# Redesigning a minibinder for a 4'-phosphopantetheinyl transferase

The target is a 4'-phosphopantetheinyl transferase family protein from Cupriavidus pauculus.

Target sequence: MPLALRTGSVMAFAAMAPPVSRWMSAEELGRLSAMRSHQRAEQFAAGRWLARRLLAMTFGGEASEWALSAAEDAPPLAMHTGGAVGMPVFVSIAHAADHLACAVSDAPVGIDIEPLQPRRHLDTLIEATTTDAERAALPDLMADSDAQARMVAFFELWTLKEAWIKCHGGNLFQTMMAHVVEALPSPLDTANGVTWRRKDVVMALTASVPVDALALPDPKGWRLHAREAAD

Starting binder: MSDPEKKVELQVAVFVAILEKYGLDEDLREKLKEVLDEFSGIDGFGAKIKVTEDDVDIDPDPKQPELIKKLFNAISDKIIN

Folding the sequences together gives this model.
């Protein structure tokens, strides 16, 4: 049951990609043409090419044979135009500055990247977005903890919950404010989420399949579950 | 807590964090304007929101946490990735 992940550089993938008219679907071209921000357009194209490279390596075919959906309100789904797969393949793409990541799977998957940087009102953010169980399980979130450790713990949870939304759907503001999802530390072999660090970012992946086979640098395992909606 | 000012404080902090992640590029500003235009017609809506080239300045009425929640949910629905 394949689950594959690749990280890279927005600049590098944008530079290596063929002209977009040769491989983007009509939906993707429409969405790209509506973008006013050059940076967003570059990130979009780089991510969609990385996704195709990863799909081809994981499921077969040539990169340009993979068609991806581009609805603004749904995660991308991929189909091989030559029939290498019988069902749509799930794709998740994330970027932050020049960091780029993509995950693909035959089951729902979500990936996200967050820069590790100081945040004003961190105490308020922790109060608003974390559950009692999360705070009990993660002493680094406590107000008397080291400031760097506290920031890292917060961004690990935030990034995991964004990845969860990409995997399961939902509204970002509501998911955070209503504590729709709870994430607790877990051994990798029972985890449905994983975080790791690269330079100045935290990366998170949430999947519907086992994550322990991924080759990641010093990964932390997590168990995420949906909570009953409050209010 | 049932303090409406505390609820709005939490909502604003989370919403600002979301905006900081996705940036205030031209595409997000357009989506913000769409939602703000929709909400500007709601009777009693009191949030003061300025969108400039460099910033979004949010001054929501601290006594309307449910309206502020609806606004931030609607804007968050427009954000992709």
């Amino acid at each position: 049951m394949p689950l594959a992940l690749r990280t890279g550089s927005v600049m590098a993938f944008a530079a290596m990609a063929p002209p977009v008219s040769r491989w983007m679907s009509a939906e993707e071209l429409g969405r790209l043409s509506a973008m006013r921000s050059h940076q967003r357009a570059e990130q979009f194209a780089a991510g969609r090419w990385l996704a195709r490279r990863l799909l081809a390596m994981t499921f077969g075919g040539e990169a340009s044979e993979w068609a991806l959906s581009a609805a603004e309100d749904a995660p991308p789904l991929a189909m091989h135009t030559g029939g290498a797969v019988g069902m749509p393949v799930f794709v998740s793409i994330a970027h932050a500055a020049d960091h780029l990541a993509c995950a693909v799977s035959d089951a729902p998957v979500g990936i996200d990247i967050e820069p590790l940087q100081p945040r004003r009102h961190l105490d308020t953010l922790i109060e608003a977005t974390t559950t009692d169980a999360e705070r009990a399980a993660l002493p680094d979130l406590m107000a008397d903890s080291d400031a760097q450790a506290r920031m890292v713990a917060f961004f690990e949870l935030w990034t995991l919950k964004e990845a969860w939304i990409k995997c399961h759907g939902g509204n970002l503001f509501q998911t955070m404010m209503a504590h729709v999802v709870e994430a607790l530390p877990s051994p990798l072999d029972t985890a449905n989420g994983v975080t790791w660090r690269r330079k100045d970012v935290v990366m998170a992946l949430t999947a519907s399949v086992p994550v322990d086979a991924l080759a990641l640098p010093d990964p932390k395992g997590w168990r995420l579950h949906a909570r009953e909606a409050a209010d | 807590m049932s303090d409406p000012e505390k609820k709005v404080e939490l909502q604003v902090a989370v919403f600002v964090a979301i905006l900081e992640k996705y940036g205030l590029d031209e595409d997000l500003r357009e989506k913000l304007k769409e939602v703000l235009d929709e909400f500007s017609g709601i009777d009693g809506f009191g949030a003061k929101i300025k969108v400039t080239e460099d910033d979004v300045d949010i001054d929501p009425d601290p006594k309307q946490p449910e309206l502020i929640k609806k606004l931030f949910n609607a804007i968050s629905d427009k954000i992709i990735n």

All structures and binding effects described here are computed, not measured.

## Trial 1. What happens on changing glutamate 20 and lysine 69 to tyrosine?

The binder's Glu20 forms a salt bridge with target Arg119, and its Lys69 grazes target Phe173.

Result: The variant ranks far worse than the start and cannot be placed reliably on the target. Losing the charge pair may contribute.

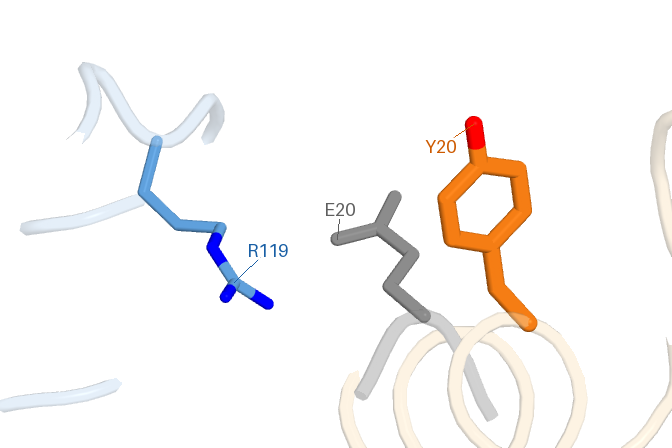
Glutamate 20 to tyrosine, overlaid on the earlier pose, with the old side chain gray, the new one orange and target Arg119 blue. Here and below, any dashes link polar atoms that lie close in one sampled model; a bond that most other predictions lack is treated as absent in the text.

## Trial 2. What about lysine 6 and asparagine 73 both to aspartate?

Binder Lys6 pairs with target Glu127. Binder Asn73 touches target Phe173 and hydrogen-bonds through its backbone to target Asn171.

Result: The pair is predicted to be very harmful, and no dependable pose emerges. Asp6 plausibly repels the glutamate that lysine attracts.

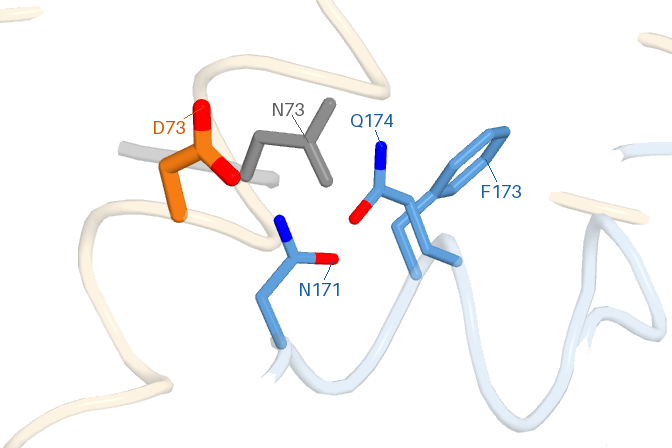
Asparagine 73 to aspartate, with target Asn171, Phe173 and Gln174.

## Trial 3. How do lysine 6 to histidine, glutamate 26 to tryptophan and serine 76 to glutamine fare?

Binder Lys6 pairs with target Glu127, and binder Glu26 lies against target Arg36. Binder Ser76 touches target Phe173 and hydrogen-bonds to its backbone.

Result: This design comes out far behind in the prediction. On the target, His6 hydrogen-bonds to Glu127, Trp26 keeps the Arg36 contact, and Gln76 switches to Asn171. The lost salt bridge or the larger residue at 76 could be responsible.

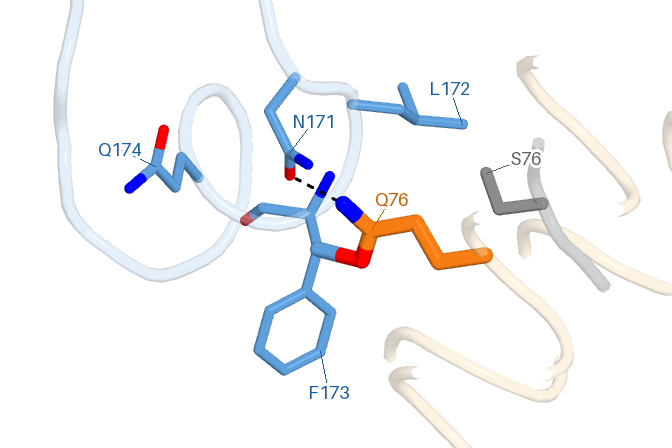
Serine 76 to glutamine, with target Asn171 through Gln174.

## Trial 4. What follows from valine 14 to phenylalanine and phenylalanine 15 to leucine?

In the binder's first helix, both residues touch target Phe173, and Val14 also meets target Trp158 and Met177.

Result: The variant is a much poorer predicted binder, with no reliable pose. A ring at 14 may crowd this hydrophobic patch.

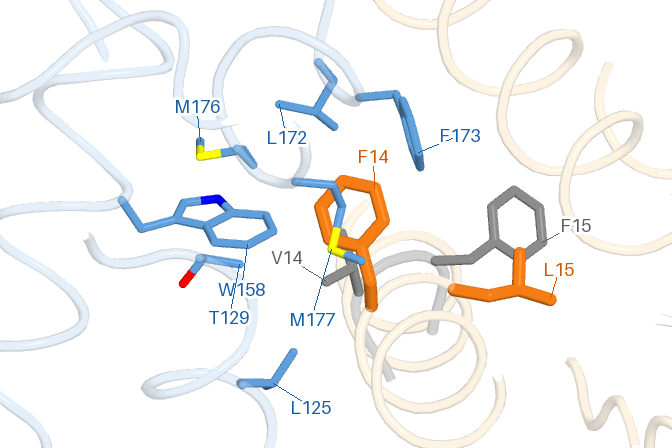
Valine 14 to phenylalanine and phenylalanine 15 to leucine, with target Trp158, Phe173 and Met177.

## Trial 5. What if alanine 17 and glutamate 26 both change to leucine?

Ala17, in the binder's first helix, touches target Leu125 and Trp158. Glu26, in the second, touches target Arg36.

Result: The variant ranks better and becomes the best design so far. Both leucines keep those contacts, and Leu17 also reaches target Phe154. It probably fills hydrophobic space that alanine leaves empty, though the two substitutions are not tested separately.

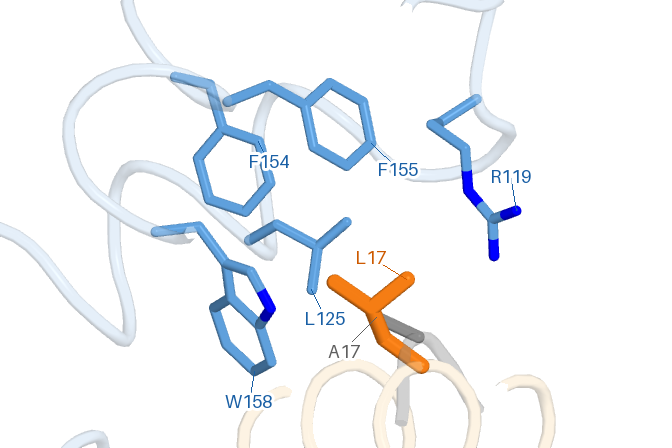
Alanine 17 to leucine, with target Leu125, Phe154 and Trp158.

## Trial 6. How about lysine 21 to tyrosine and phenylalanine 72 to leucine?

Binder Lys21 forms salt bridges with target Asp112, Glu114 and Glu162. Phe72, in the binder's third helix, rests against target Phe173.

Result: These substitutions are predicted to be harmful. The binder shifts, with Leu72 still against target Phe173. Tyr21 hydrogen-bonds to target Glu114 and touches target Arg119 and Phe155, but a neutral ring probably suits the acidic cluster less than a positive charge.

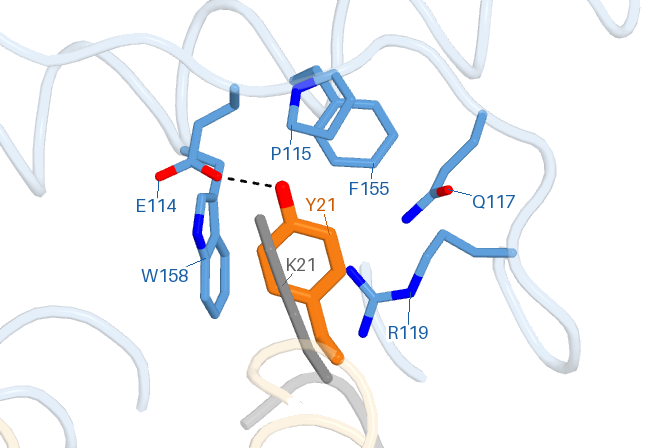
Lysine 21 to tyrosine, the old binder overlaid on the new pose, with target Glu114, Arg119 and Phe155.

## Trial 7. What do lysine 21 to tryptophan and tyrosine 22 to serine do?

Binder Lys21 sits in the target's acidic cluster, while binder Tyr22 hydrogen-bonds to target Glu162 and touches target Leu172.

Result: The design ranks far worse than the best so far, and its placement is uncertain. Replacing a charge with a bulky ring among acids is a likely cost.

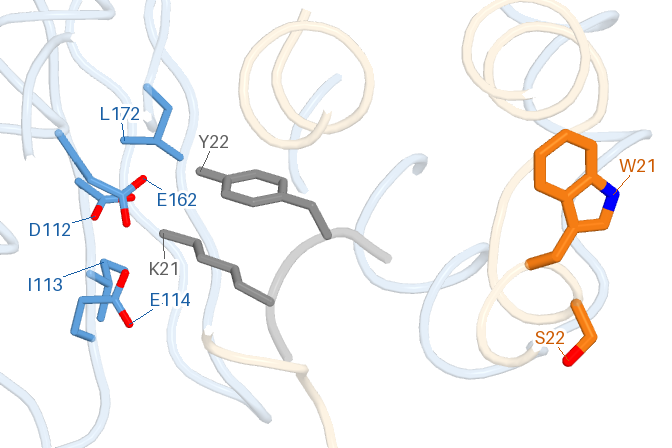
Lysine 21 to tryptophan and tyrosine 22 to serine, overlaid on the earlier pose, with target Asp112, Glu114 and Glu162.

## Trial 8. What comes of leucine 10 to lysine, glutamine 11 to methionine and asparagine 73 to isoleucine?

Binder Leu10 touches target Thr124, Glu127 and Ala128, and binder Gln11 touches target Phe173 and Met177. Binder Asn73 now hydrogen-bonds to target Gln174 as well as Asn171.

Result: The set is predicted to be harmless, ranking about the same, and is not kept. Lys10 adds a salt bridge to target Glu127, Met11 keeps the same partners, and Ile73 touches target Gln174 without hydrogen bonds. Gains and losses may cancel.

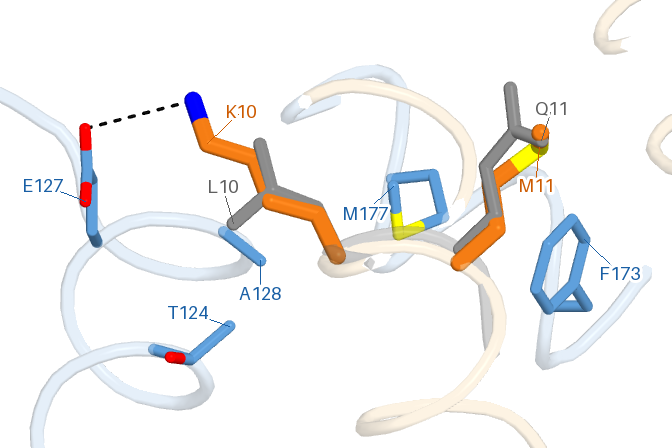
Leucine 10 to lysine and glutamine 11 to methionine, with target Glu127, Phe173 and Met177.

## Trial 9. What about lysine 21 to glutamate and phenylalanine 72 to tryptophan?

Binder Lys21 pairs with the target's acidic cluster, and binder Phe72 meets target Phe173.

Result: The prediction puts this variant far behind, without a trustworthy pose. Repulsion between Glu21 and the target's acids is the simplest explanation.

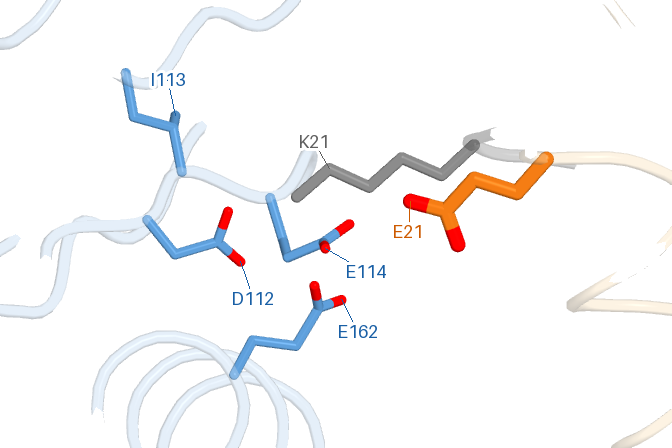
Lysine 21 to glutamate, overlaid on the earlier pose, with target Asp112, Glu114 and Glu162.

## Trial 10. How do leucine 10 to tyrosine, tyrosine 22 to aspartate and serine 76 to leucine fare?

Binder Leu10 lies against the target helix carrying Glu127. Binder Tyr22 hydrogen-bonds to target Glu162, and binder Ser76 to the target loop from Asn171 to Phe173.

Result: This is a poorer predicted binder. Tyr10 gains a hydrogen bond to target Glu127, but Asp22 makes no lasting contact and Leu76 only touches target Phe173. Binder Lys21 also loses target Asp112, so polar losses may outweigh the gain.

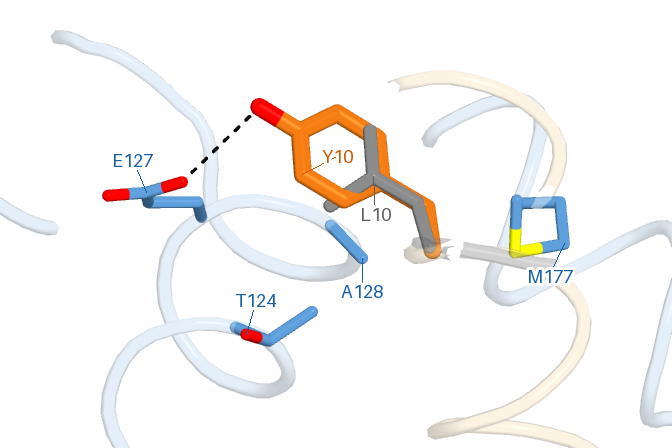
Leucine 10 to tyrosine, with target Thr124, Glu127 and Ala128.

## Trial 11. What follows from lysine 31 to methionine, serine 76 to glutamate and isoleucine 80 to leucine?

Binder Ile80 touches target Glu72, which binder Lys31 just brushes. Binder Ser76 hydrogen-bonds to the target's Phe173 loop.

Result: Together they are predicted to be very harmful. The pose shifts, none of the new residues holds a contact, and binder Asn73 loses target Asn171 and Phe173. Glutamate may be too long to sit where serine does.

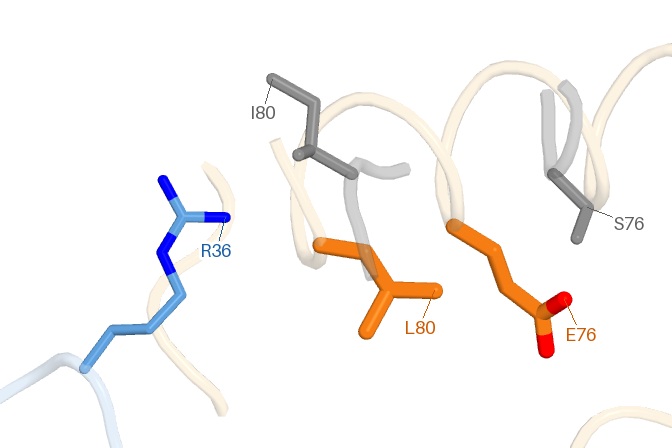
Serine 76 to glutamate and isoleucine 80 to leucine, the old binder overlaid on the new pose, with target Arg36.

## Trial 12. What if phenylalanine 72 and asparagine 73 both change to leucine?

Both binder residues touch target Phe173, and Asn73 hydrogen-bonds to target Asn171 and Gln174.

Result: The variant ranks worse. Leu72 keeps its contact, but Leu73 only skims the loop, which suggests a looser fit for the binder's third helix.

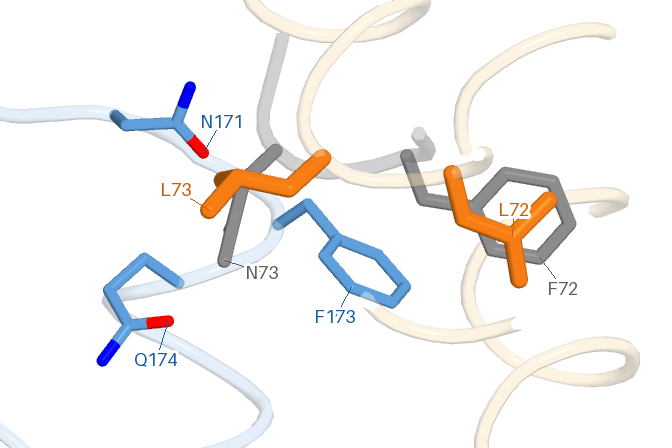
Phenylalanine 72 and asparagine 73 to leucine, with target Asn171, Phe173 and Gln174.

## Trial 13. What do leucine 17 to alanine, asparagine 73 to serine and isoleucine 80 to leucine do?

Binder Leu17 meets target Leu125, Phe154 and Trp158. Binder Asn73 holds the target's Phe173 loop, and binder Ile80 touches target Glu72.

Result: The design comes out behind in the prediction. Ala17 loses target Phe154, Ser73 loses target Phe173, and Leu80 moves to target Leu172. Reduced hydrophobic contact is a plausible cause, consistent with trial 5.

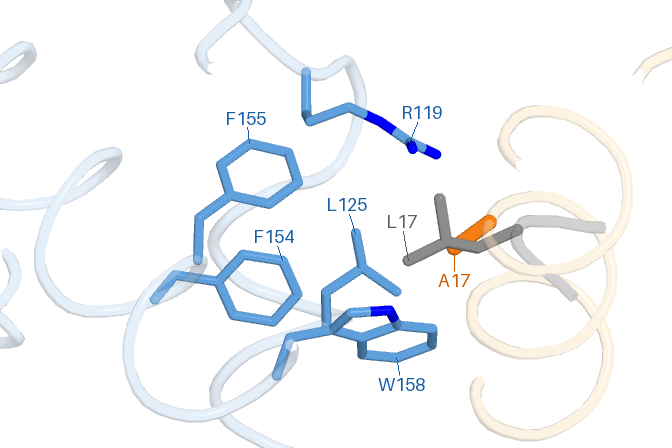
Leucine 17 to alanine, with target Leu125, Phe154 and Trp158.

## Trial 14. How about valine 12 to threonine and asparagine 73 to isoleucine?

Binder Val12 has no stable target contact. Binder Asn73 engages target Asn171, Phe173 and Gln174.

Result: The pair is predicted to be helpful, and both substitutions carry forward. Thr12 stays off the target. Ile73 keeps the backbone hydrogen bond to target Asn171 and rests against target Phe173 and Gln174, while binder Asp27 gains a salt bridge with target Arg40. Isoleucine's shape may suit this loop, but it also appears in the neutral trial 8, so the contacts do not settle the cause.

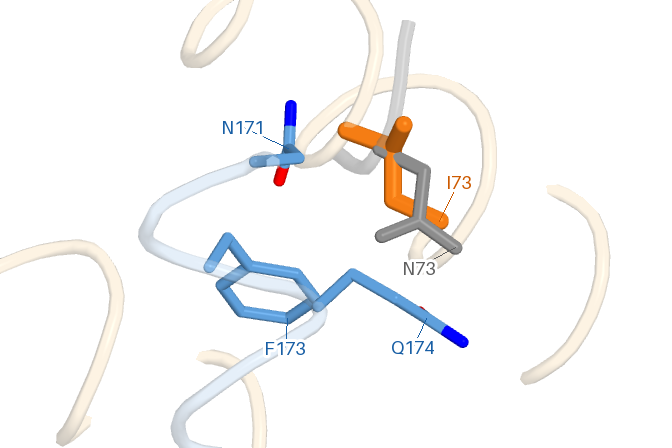
Asparagine 73 to isoleucine, with target Asn171, Phe173 and Gln174.

## Trial 15. What comes of lysine 21 to arginine and phenylalanine 72 to tryptophan?

Binder Lys21 bridges target Asp112, Glu114 and Glu162, and binder Phe72 touches target Phe173.

Result: This variant ranks far worse. Trp72 retains its contact, but Arg21 keeps a salt bridge only with target Glu114, and the binder's salt bridges to target Arg40 vanish. The cluster may need lysine's shape as well as its charge, although tryptophan could share the blame.

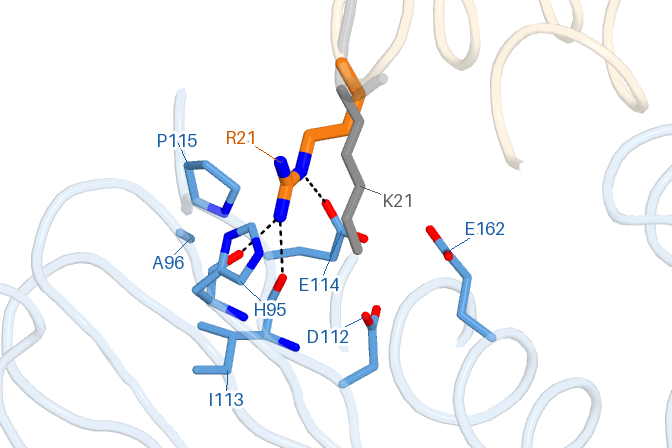
Lysine 21 to arginine, with target His95, Asp112, Glu114 and Glu162.

## Trial 16. What about tyrosine 22 to glutamine, leucine 26 to glutamate and leucine 32 to valine?

In the binder, Tyr22 hydrogen-bonds to target Glu162, Leu26 touches target Arg36, and Leu32 makes no lasting target contact.

Result: The variant comes out ahead in the prediction and becomes the best design so far. Glu26 still touches target Arg36, and Val32 stays off the target. The backbones of binder Gln22 and Gly23 now hydrogen-bond to target Arg40, and binder Asp25 and Asp27 gain target Ser37. A closer fit to this positively charged region may explain the gain.

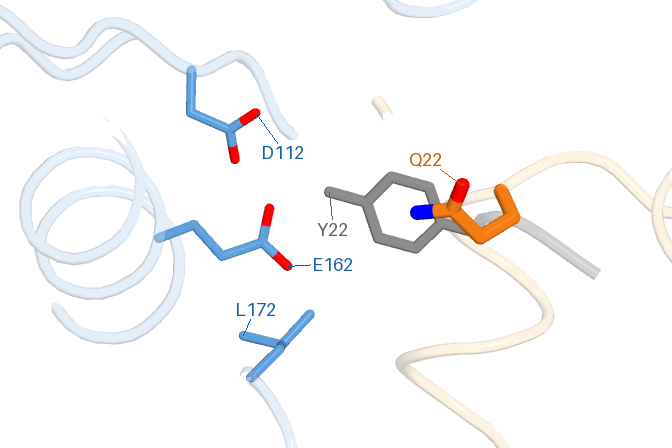
Tyrosine 22 to glutamine, with target Asp112, Glu162 and Leu172.

## Trial 17. How do valine 14 to isoleucine, glutamate 30 to lysine and phenylalanine 72 to glycine fare?

Binder Val14 touches target Trp158, Phe173 and Met177. Binder Glu30 pairs with target Arg36, and binder Phe72 meets target Phe173.

Result: The design is a poorer predicted binder. Ile14 reaches target Ala128, Thr129 and Met176 but leaves Trp158. Lys30 puts a positive charge beside target Arg36, and Gly72 hardly reaches target Phe173. Both repulsion and lost packing probably matter.

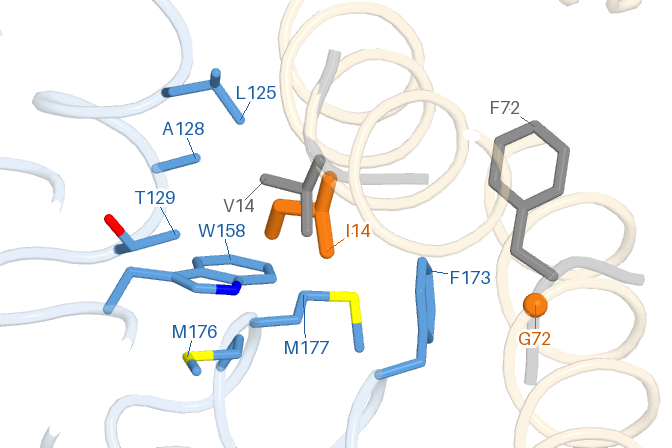
Valine 14 to isoleucine and phenylalanine 72 to glycine, with target Trp158, Phe173 and Met177.

## What this target wants from a binder

The overall best design comes from trial 16 and ranks far better than the start. It carries valine 12 to threonine, alanine 17 to leucine, tyrosine 22 to glutamine, leucine 32 to valine and asparagine 73 to isoleucine, with position 26 back at glutamate.

Final binder: MSDPEKKVELQTAVFVLILEKQGLDEDLREKVKEVLDEFSGIDGFGAKIKVTEDDVDIDPDPKQPELIKKLFIAISDKIIN

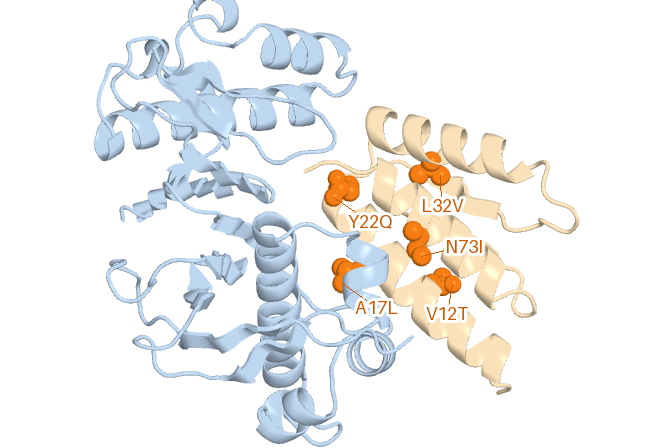
The final complex, with the target pale blue, the binder pale orange and side chains that differ from the start as orange spheres.

Every trial combines substitutions, so preferences at single positions are inferences. The predictions favor a hydrophobic face on the binder's first helix, where Leu10, Val14, Phe15, Leu17 and Ile18 cover the target surface around Leu125, Trp158 and Phe173. Leucine appears preferable to alanine at 17. On the binder's third helix, they favor Phe72, Ile73 and a small, hydrogen-bonding Ser76 against the target's Phe173 loop.

Around this core, the predictions favor complementary charges. Binder Lys21 faces target Asp112, Glu114 and Glu162, and every variant replacing it ranks worse, even with arginine. Binder Lys6 pairs with target Glu127, and binder Glu20 with target Arg119. The binder's acids at 25, 26, 27 and 30 face target Arg36 and Arg40, supported by backbone hydrogen bonds from binder positions 22 and 23.

The predictions argue against removing or reversing the salt-bridging charges, enlarging binder residues 14 or 76, and replacing binder Phe72.